Side-chain changes in a minibinder against YopX protein

The starting design is a 68-residue minibinder, modelled with three of its strands and several loops lying against YopX protein, at a site made mostly of loops and strands.

Target sequence: MGDKGKVGDNNMGITHVKAKSANYWVYGVAIRHDGKCKIYQENEIPISVKEYTICRATDGVDDVDDLIYENDIIEYKMPHCGRRFIAKVFYNEQDMKWCVSVITSEQKCYWDLAFIVNEAEELKVKGNIFD

Starting design: MSDEYEYITEEEVKNYDILKAEPPLKGMNVVPHIYRVRDKKTGKEYVLEKIVDKKTGKVLSYVIYEPE

In silico complex, binder last:
């Protein structure tokens, strides 16, 4: 029972993803060939997936060591705060880093994902926008 | 209880006394300042978040809720 696509070091341009085939998440490396997108897993037959559901793995894990993916919905507490935050994980193209956008805020509030992973309490992946 | 919070106005903040200031948090575009406060009328204690725009220093919002 392996971890789902943990990125342990600088993998020289290989990014693990998840994507949907029908109603299931499939994890591995996405390759596009002849207009079709498939996910390749070690020792498995490649699986066709919906390309628009491809979510890249980030550098972070939640408090139970589940890898955090692009478009994941996370829940957490910040230090000294007594309320829960809900946020969506995204890649900030301008700053070239993984970020979260707080859903439970009236203002556009975003945070470095690495900061959340390192400082937040009770951090848990709760879902993904494509569920 | 941790998901019951309220946005209040700057005028409403005047209804509270600050008991303690926690270290500010540093978001990418915001700096939340976290305070322990007491309602002047009831004596009940709350957490008050003062959400500040990182670039301008302007207060964007105030959020209040009961401590855990």
């Amino acid at each position: 029972m392996g971890d789902k696509g943990k990125v342990g070091d600088n993998n020289m341009g290989i990014t693990h993803v998840k994507a949907k085939s029908a109603n299931y998440w499939v994890y591995g490396v996405a390759i596009r060939h002849d207009g079709k997108c498939k996910i390749y897993q070690e020792n498995e037959i490649p699986i066709s997936v919906k390309e628009y559901t491809i979510c890249r793995a980030t550098d972070g894990v939640d408090d139970v060591d589940d890898l955090i993916y692009e478009n994941d919905i996370i829940e957490y507490k910040m230090p000294h705060c007594g309320r829960r935050f809900i946020a969506k994980v995204f890649y900030n193209e301008q700053d070239m880093k993984w970020c979260v956008s707080v859903i439970t805020s009236e203002q556009k509030c975003y945070w470095d994902l690495a900061f959340i992973v390192n400082e937040a309490e009770e951090l848990k992946v709760k879902g993904n926008i494509f569920d | 209880m941790s998901d019951e919070y309220e946005y209040i106005t700057e005028e409403e903040v005047k209804n509270y006394d600050i008991l303690k200031a926690e270290p500010p948090l540093k978001g990418m575009n915001v700096v939340p300042h976290i305070y322990r406060v007491r309602d002047k009328k009831t004596g009940k204690e709350y957490v008050l978040e003062k959400i500040v725009d990182k670039k301008t220093g302007k207060v964007l919002s105030y959020v209040i809720y009961e401590p855990e």

Binder Met28 reaches from a loop into the patch around target Tyr110 and Trp111, while binder Leu25, Val30 and Pro32 also touch that tryptophan. Binder Glu22, Ile34, Glu49 and Tyr65 line the target loop running from His80 to Arg83. All structures and outcomes here are computed predictions, and none has been checked by experiment. Each variant is made from the running best, initially the starting design, and every change is to the binder.

1. Which bin does Glu22 to His belong in: stronger binder, weaker binder, or no change? Result: a far weaker predicted binder. The loop glutamate rests against target His80, and with histidine in its place the binder has no reliable placement. An acid may suit the target's imidazole better than a second imidazole does, though this contact hardly explains so large a loss.

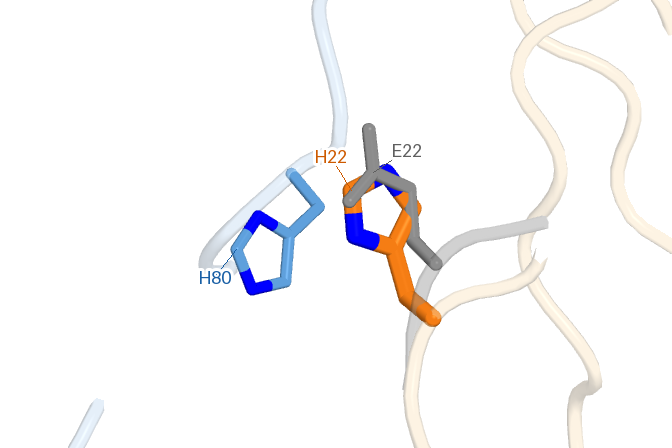
Glu22 to His beside target His80, with the old side chain in gray, the new one in orange and the target in blue. These views use one predicted model apiece and draw its polar contacts as dashes; the text goes by what most predictions agree on, which may be fewer bonds.

2. Is Asn29 to Phe tolerated without loss of predicted affinity? Result: no, much of it is lost. This loop asparagine lies against target Tyr110 and hydrogen bonds to the backbone of target Lys108 and Tyr110. A phenyl ring cannot make such bonds, which probably explains why the variant finds no convincing fit.

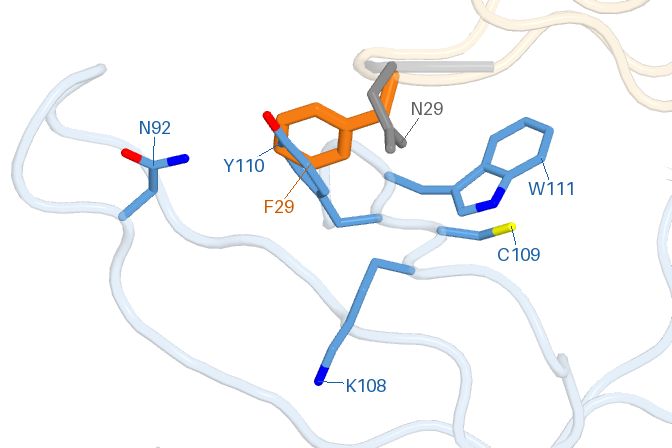
Asn29 to Phe, laid onto the earlier design's pose, with target Asn92, Lys108, Cys109, Tyr110 and Trp111.

3. Does Glu49 to Arg make this a weaker binder? Result: yes, it is predicted to be far weaker. Glu49, on the binder's third strand, forms a salt bridge with target Arg83. Reversing the charge presumably turns attraction into repulsion, and the binder's position becomes uncertain.

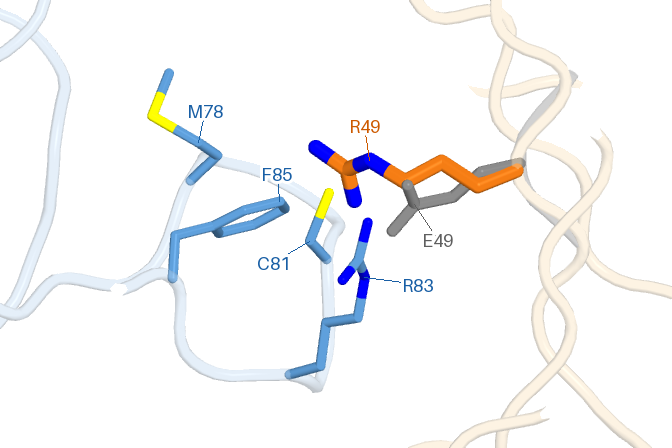
Glu49 to Arg, laid onto the earlier design's pose, with target Met78, Cys81, Arg83 and Phe85.

4. How does Ile34 to Trp stack up against the running best? Result: behind it in predicted binding. On the second strand, isoleucine touches target His80 and Cys81, whereas tryptophan touches target Met78 and Cys81. Binder Leu25 gains target Phe115, but binder Val30 leaves target Trp111, and binder Arg36 and Tyr65 lose their hydrogen bonds to the backbone of target His80 and Gly82. The bulky ring seems to displace its neighbours.

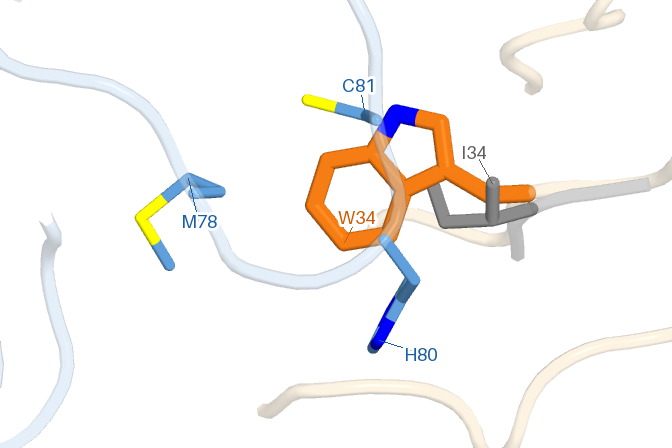
Ile34 to Trp with target Met78, His80 and Cys81.

5. Does Met28 to Val sort as stronger, weaker, or no change? Result: a weaker predicted binder. The methionine nestles among target Asp95, Lys97, Cys99, Tyr110, Trp111 and Asp112, and its backbone hydrogen bonds to that of target Tyr110. With valine, no dependable complex emerges. A short, branched side chain probably cannot fill the same space.

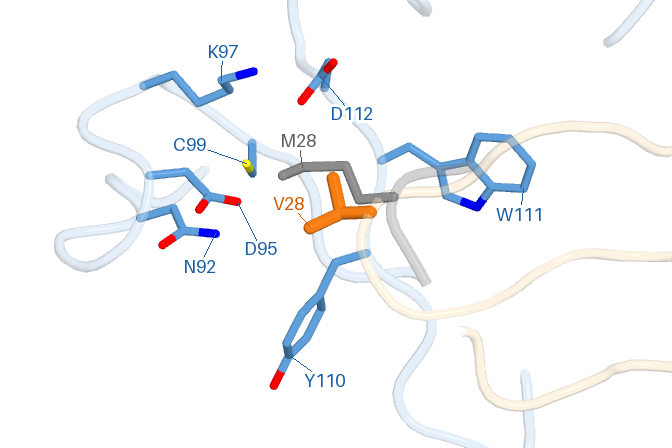
Met28 to Val among target Asp95, Lys97, Cys99, Tyr110, Trp111 and Asp112.

6. Are Met28 to Arg, Leu60 to Tyr and Tyr65 to Leu tolerated together? Result: no, predicted affinity falls sharply. In the running best, Met28 fills its patch, while on the fourth strand Leu60 touches target Gln107 and Tyr65 lies along target Cys81 to Arg83, hydrogen bonding to the Gly82 backbone. The variant cannot be placed with confidence. Added charge at position 28 and the lost hydroxyl at 65 are plausible causes, but no change is isolated.

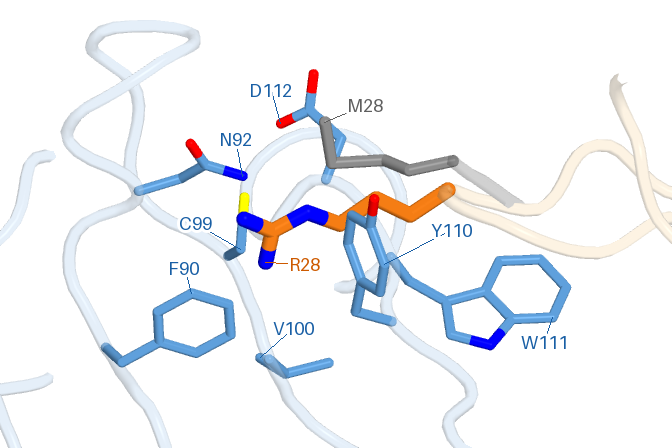
Met28 to Arg, laid onto the earlier design's pose, with target residues including Cys99, Tyr110, Trp111 and Asp112.

7. Does Glu22 to Leu weaken binding? Result: yes, predicted binding is weaker. Leucine puts a nonpolar group where the loop glutamate meets target His80, and the arrangement of the complex becomes doubtful. Simply making this contact more hydrophobic does not appear to help.

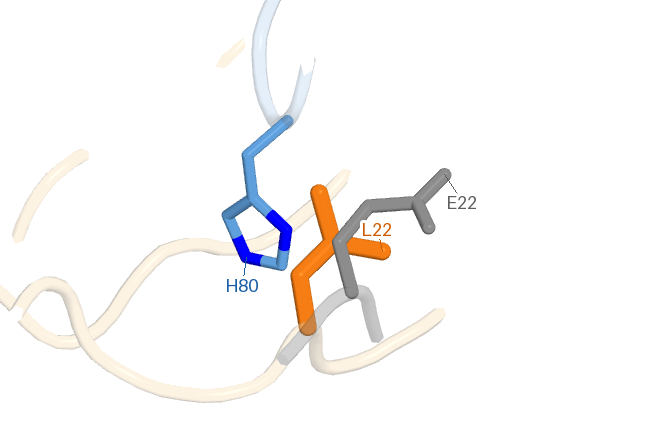
Glu22 to Leu beside target His80.

8. How does Lys26 to Pro compare with the running best? Result: far ahead in predicted binding, and it becomes the running best. The lysine only grazes target Trp111 and Phe115. Proline settles against that phenylalanine, and binder Leu25 gains contact with target Pro79. Because proline restricts the backbone, it may hold this loop in a suitable shape while offering a nonpolar ring to an aromatic surface.

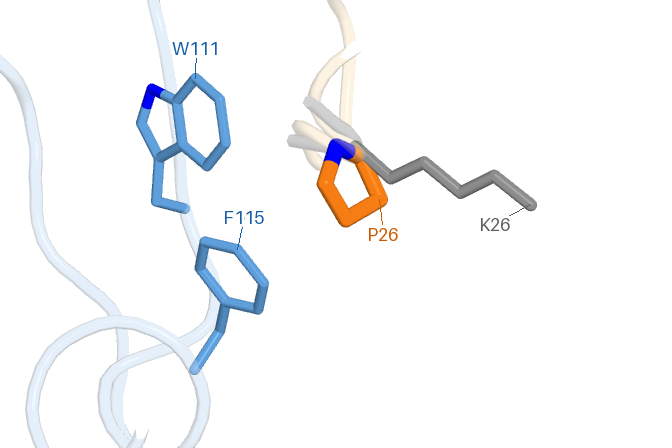
Lys26 to Pro with target Trp111 and Phe115.

9. Which bin takes Asp3 to Glu, Tyr7 to Thr and Ile34 to Trp together: stronger, weaker, or no change? Result: a far weaker predicted binder. In the running best, loop residue Asp3 touches target Arg83 and Arg84 and hydrogen bonds to the latter's backbone; glutamate makes no lasting contact. Thr7, also in a loop, still touches and hydrogen bonds to target Glu106, though the tyrosine's bond to its backbone is gone. Trp34 keeps target Cys81 but loses His80. Elsewhere, binder Leu25 replaces Pro26 against target Phe115 and binder Glu68 gains a salt bridge to target Arg84, while binder Val63 leaves target Arg83 and binder Tyr65 loses its bond to target Gly82. Tryptophan hurts on its own, so it probably contributes, but each change's share is unknown.

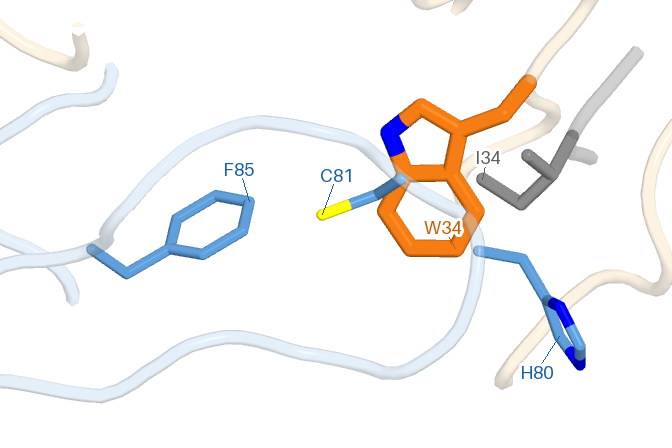
Ile34 to Trp with target His80, Cys81 and Phe85.

10. Is Pro32 to Met tolerated without loss of affinity? Result: yes, predicted affinity even improves, and Met32 joins Pro26 in the running best. From the second strand, proline touches only target Trp111, while methionine also reaches target Phe85. Binder Glu22 gains a hydrogen bond to target His80, and binder Leu25 picks up target Phe115. The longer, flexible side chain likely fills space by the aromatic rings, and removing a proline may also suit the strand.

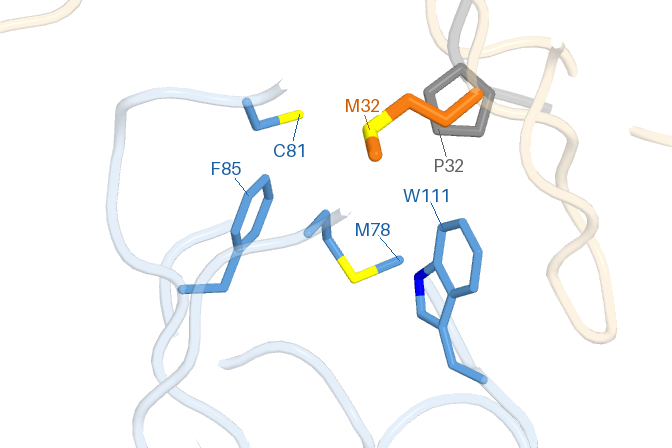
Pro32 to Met with target Met78, Cys81, Phe85 and Trp111.

11. Does Met28 to Gly make a weaker binder? Result: yes, it is predicted to be weaker. The methionine's broad packing gives way to a faint brush with target Tyr110, Trp111 and Asp112. Binder Gly27 and Asn29 gain backbone hydrogen bonds to target Asp112 and Tyr110 respectively, while binder Pro26 leaves target Phe115. The new bonds apparently cannot make up for the missing side chain.

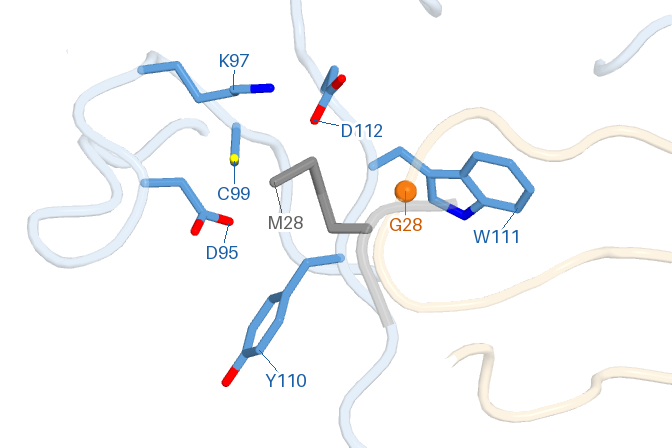
Met28 to Gly among target Asp95, Lys97, Cys99, Tyr110, Trp111 and Asp112.

12. Where does Leu60 to Lys stand against the running best? Result: roughly level in predicted binding, so it is not carried forward. Both side chains lean on target Gln107, and lysine adds a hydrogen bond to the backbone of target Lys108. Such a bond may gain little if it merely replaces bonds to water.

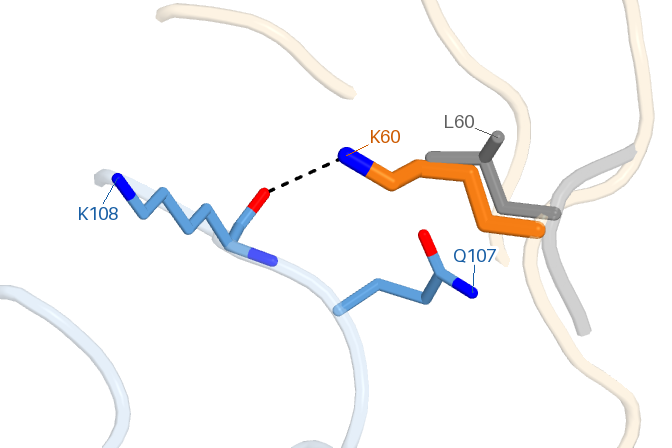
Leu60 to Lys with target Gln107 and Lys108.

13. Do Leu25 to Met, Ile34 to Val and Leu60 to Ser together sort as stronger, weaker, or no change? Result: a stronger predicted binder, and all three enter the running best. Each keeps its predecessor's partners: Met25 lies on target Met78, Pro79, Trp111 and Phe115, Val34 on target His80 and Cys81, and Ser60 on target Gln107. Binder Glu22 loses its hydrogen bond to target His80, and binder Pro26 its contact with target Phe115. A subtly better fit is possible, but the contacts do not explain the gain, and no single change can be credited.

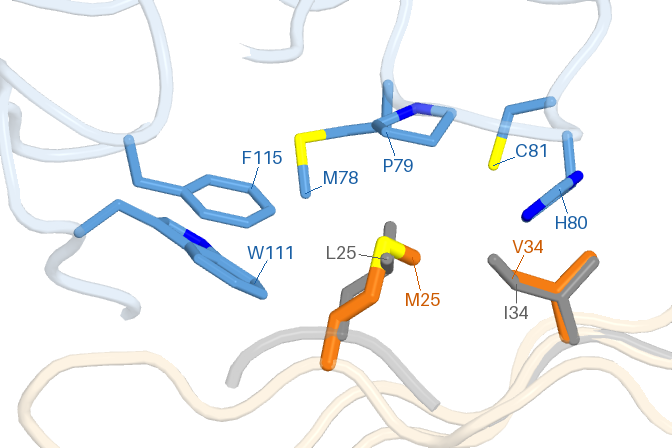
Leu25 to Met and Ile34 to Val with target Met78, Pro79, His80, Cys81, Trp111 and Phe115.

14. Can the binder take Tyr7 to Met, Gly27 to Tyr and Glu49 to Asp without losing affinity? Result: no, the predicted loss is large. Beforehand, Tyr7 hydrogen bonds to the backbone of target Glu106, loop residue Gly27 skims target Tyr110 and Trp111, and Glu49 touches target Cys81 and pairs with target Arg83. Afterwards there is no trustworthy placement. The lost hydroxyl, crowding in the loop or an acid too short for its salt bridge could each be responsible.

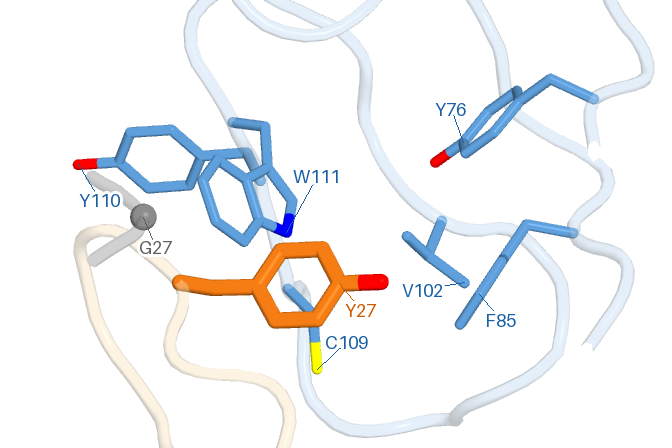
Gly27 to Tyr, laid onto the earlier design's pose, with target residues including Phe85, Cys109, Tyr110 and Trp111.

15. Does Met28 to Gly weaken the running best now that it carries Met25, Val34 and Ser60? Result: yes, predicted binding is weaker. Glycine keeps the backbone hydrogen bond to target Tyr110 but gives up the methionine's packing. Binder Asp3 also loses a salt bridge to target Arg84, and binder Val34 leaves target Cys81. Since the backbone bond survives, the side chain itself appears to matter.

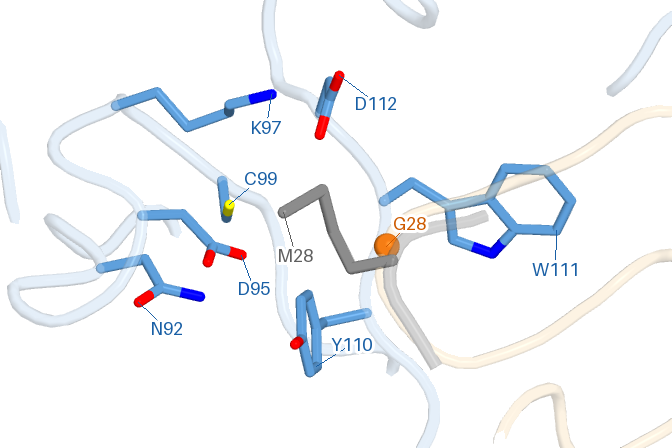
Met28 to Gly with target Asn92, Asp95, Lys97, Cys99, Tyr110, Trp111 and Asp112.

16. How does Glu22 to Tyr stack up against the running best? Result: about level in predicted binding, so glutamate stays. Tyrosine rests on target His80 as glutamate does, although binder Asp3 loses its salt bridge to target Arg84. A negative charge therefore seems unnecessary here, at least in this design. The contacts do not reveal why histidine and leucine fare worse, and those changes are made in a different background, the starting design.

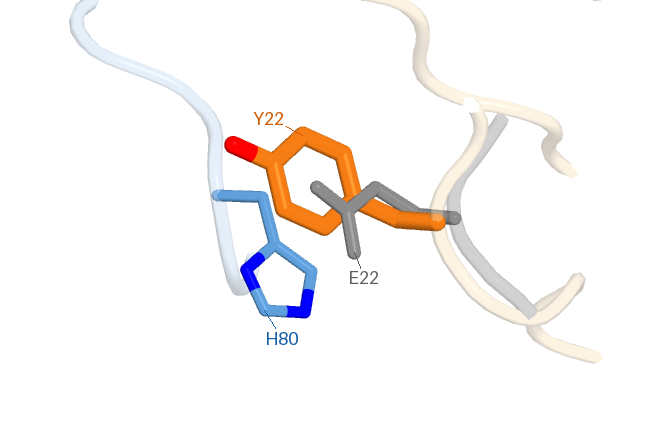
Glu22 to Tyr beside target His80.

The best design overall is variant 13, which carries Leu25 to Met, Lys26 to Pro, Pro32 to Met, Ile34 to Val and Leu60 to Ser. It is predicted to bind far better than the starting design, and its interface is modelled with confidence.

Final design: MSDEYEYITEEEVKNYDILKAEPPMPGMNVVMHVYRVRDKKTGKEYVLEKIVDKKTGKVSSYVIYEPE

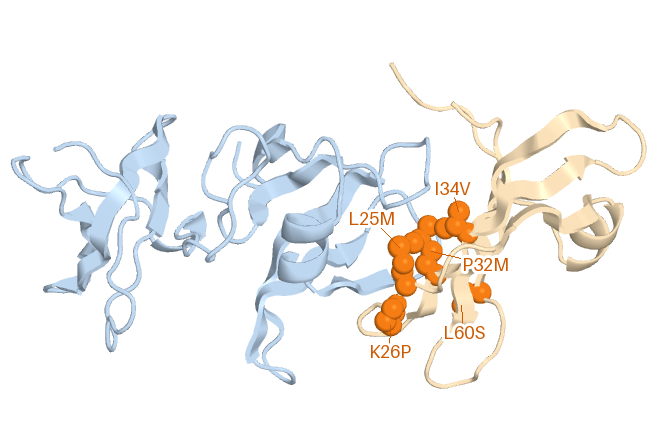
The whole final complex, with the target in pale blue, the binder in pale orange and side chains that differ from the start as orange spheres.

The predictions favor a binder that covers the region around target Trp111 with nonpolar side chains: methionine at 28 and 32, valine at 30, and methionine or leucine at 25. Proline at binder position 26 gives the largest gain, perhaps through loop shape, since its own contact with target Phe115 does not persist. At binder position 34, modest branched side chains such as valine or isoleucine suit target His80 and Cys81.

Around this core, the predictions favor keeping binder Asn29 for its hydrogen bonds to the target backbone and binder Glu49 opposite target Arg83. Binder Asp3, Tyr7 and Tyr65 also make polar contacts that look worth keeping, though none is changed alone. Binder position 60 appears permissive, accepting leucine, lysine or, alongside other changes, serine, and position 22 accepts glutamate or tyrosine. The changes predicted to be best avoided are shortening Met28, putting a bulky aromatic at 29 or 34, reversing the charge at 49, and placing histidine or leucine at 22.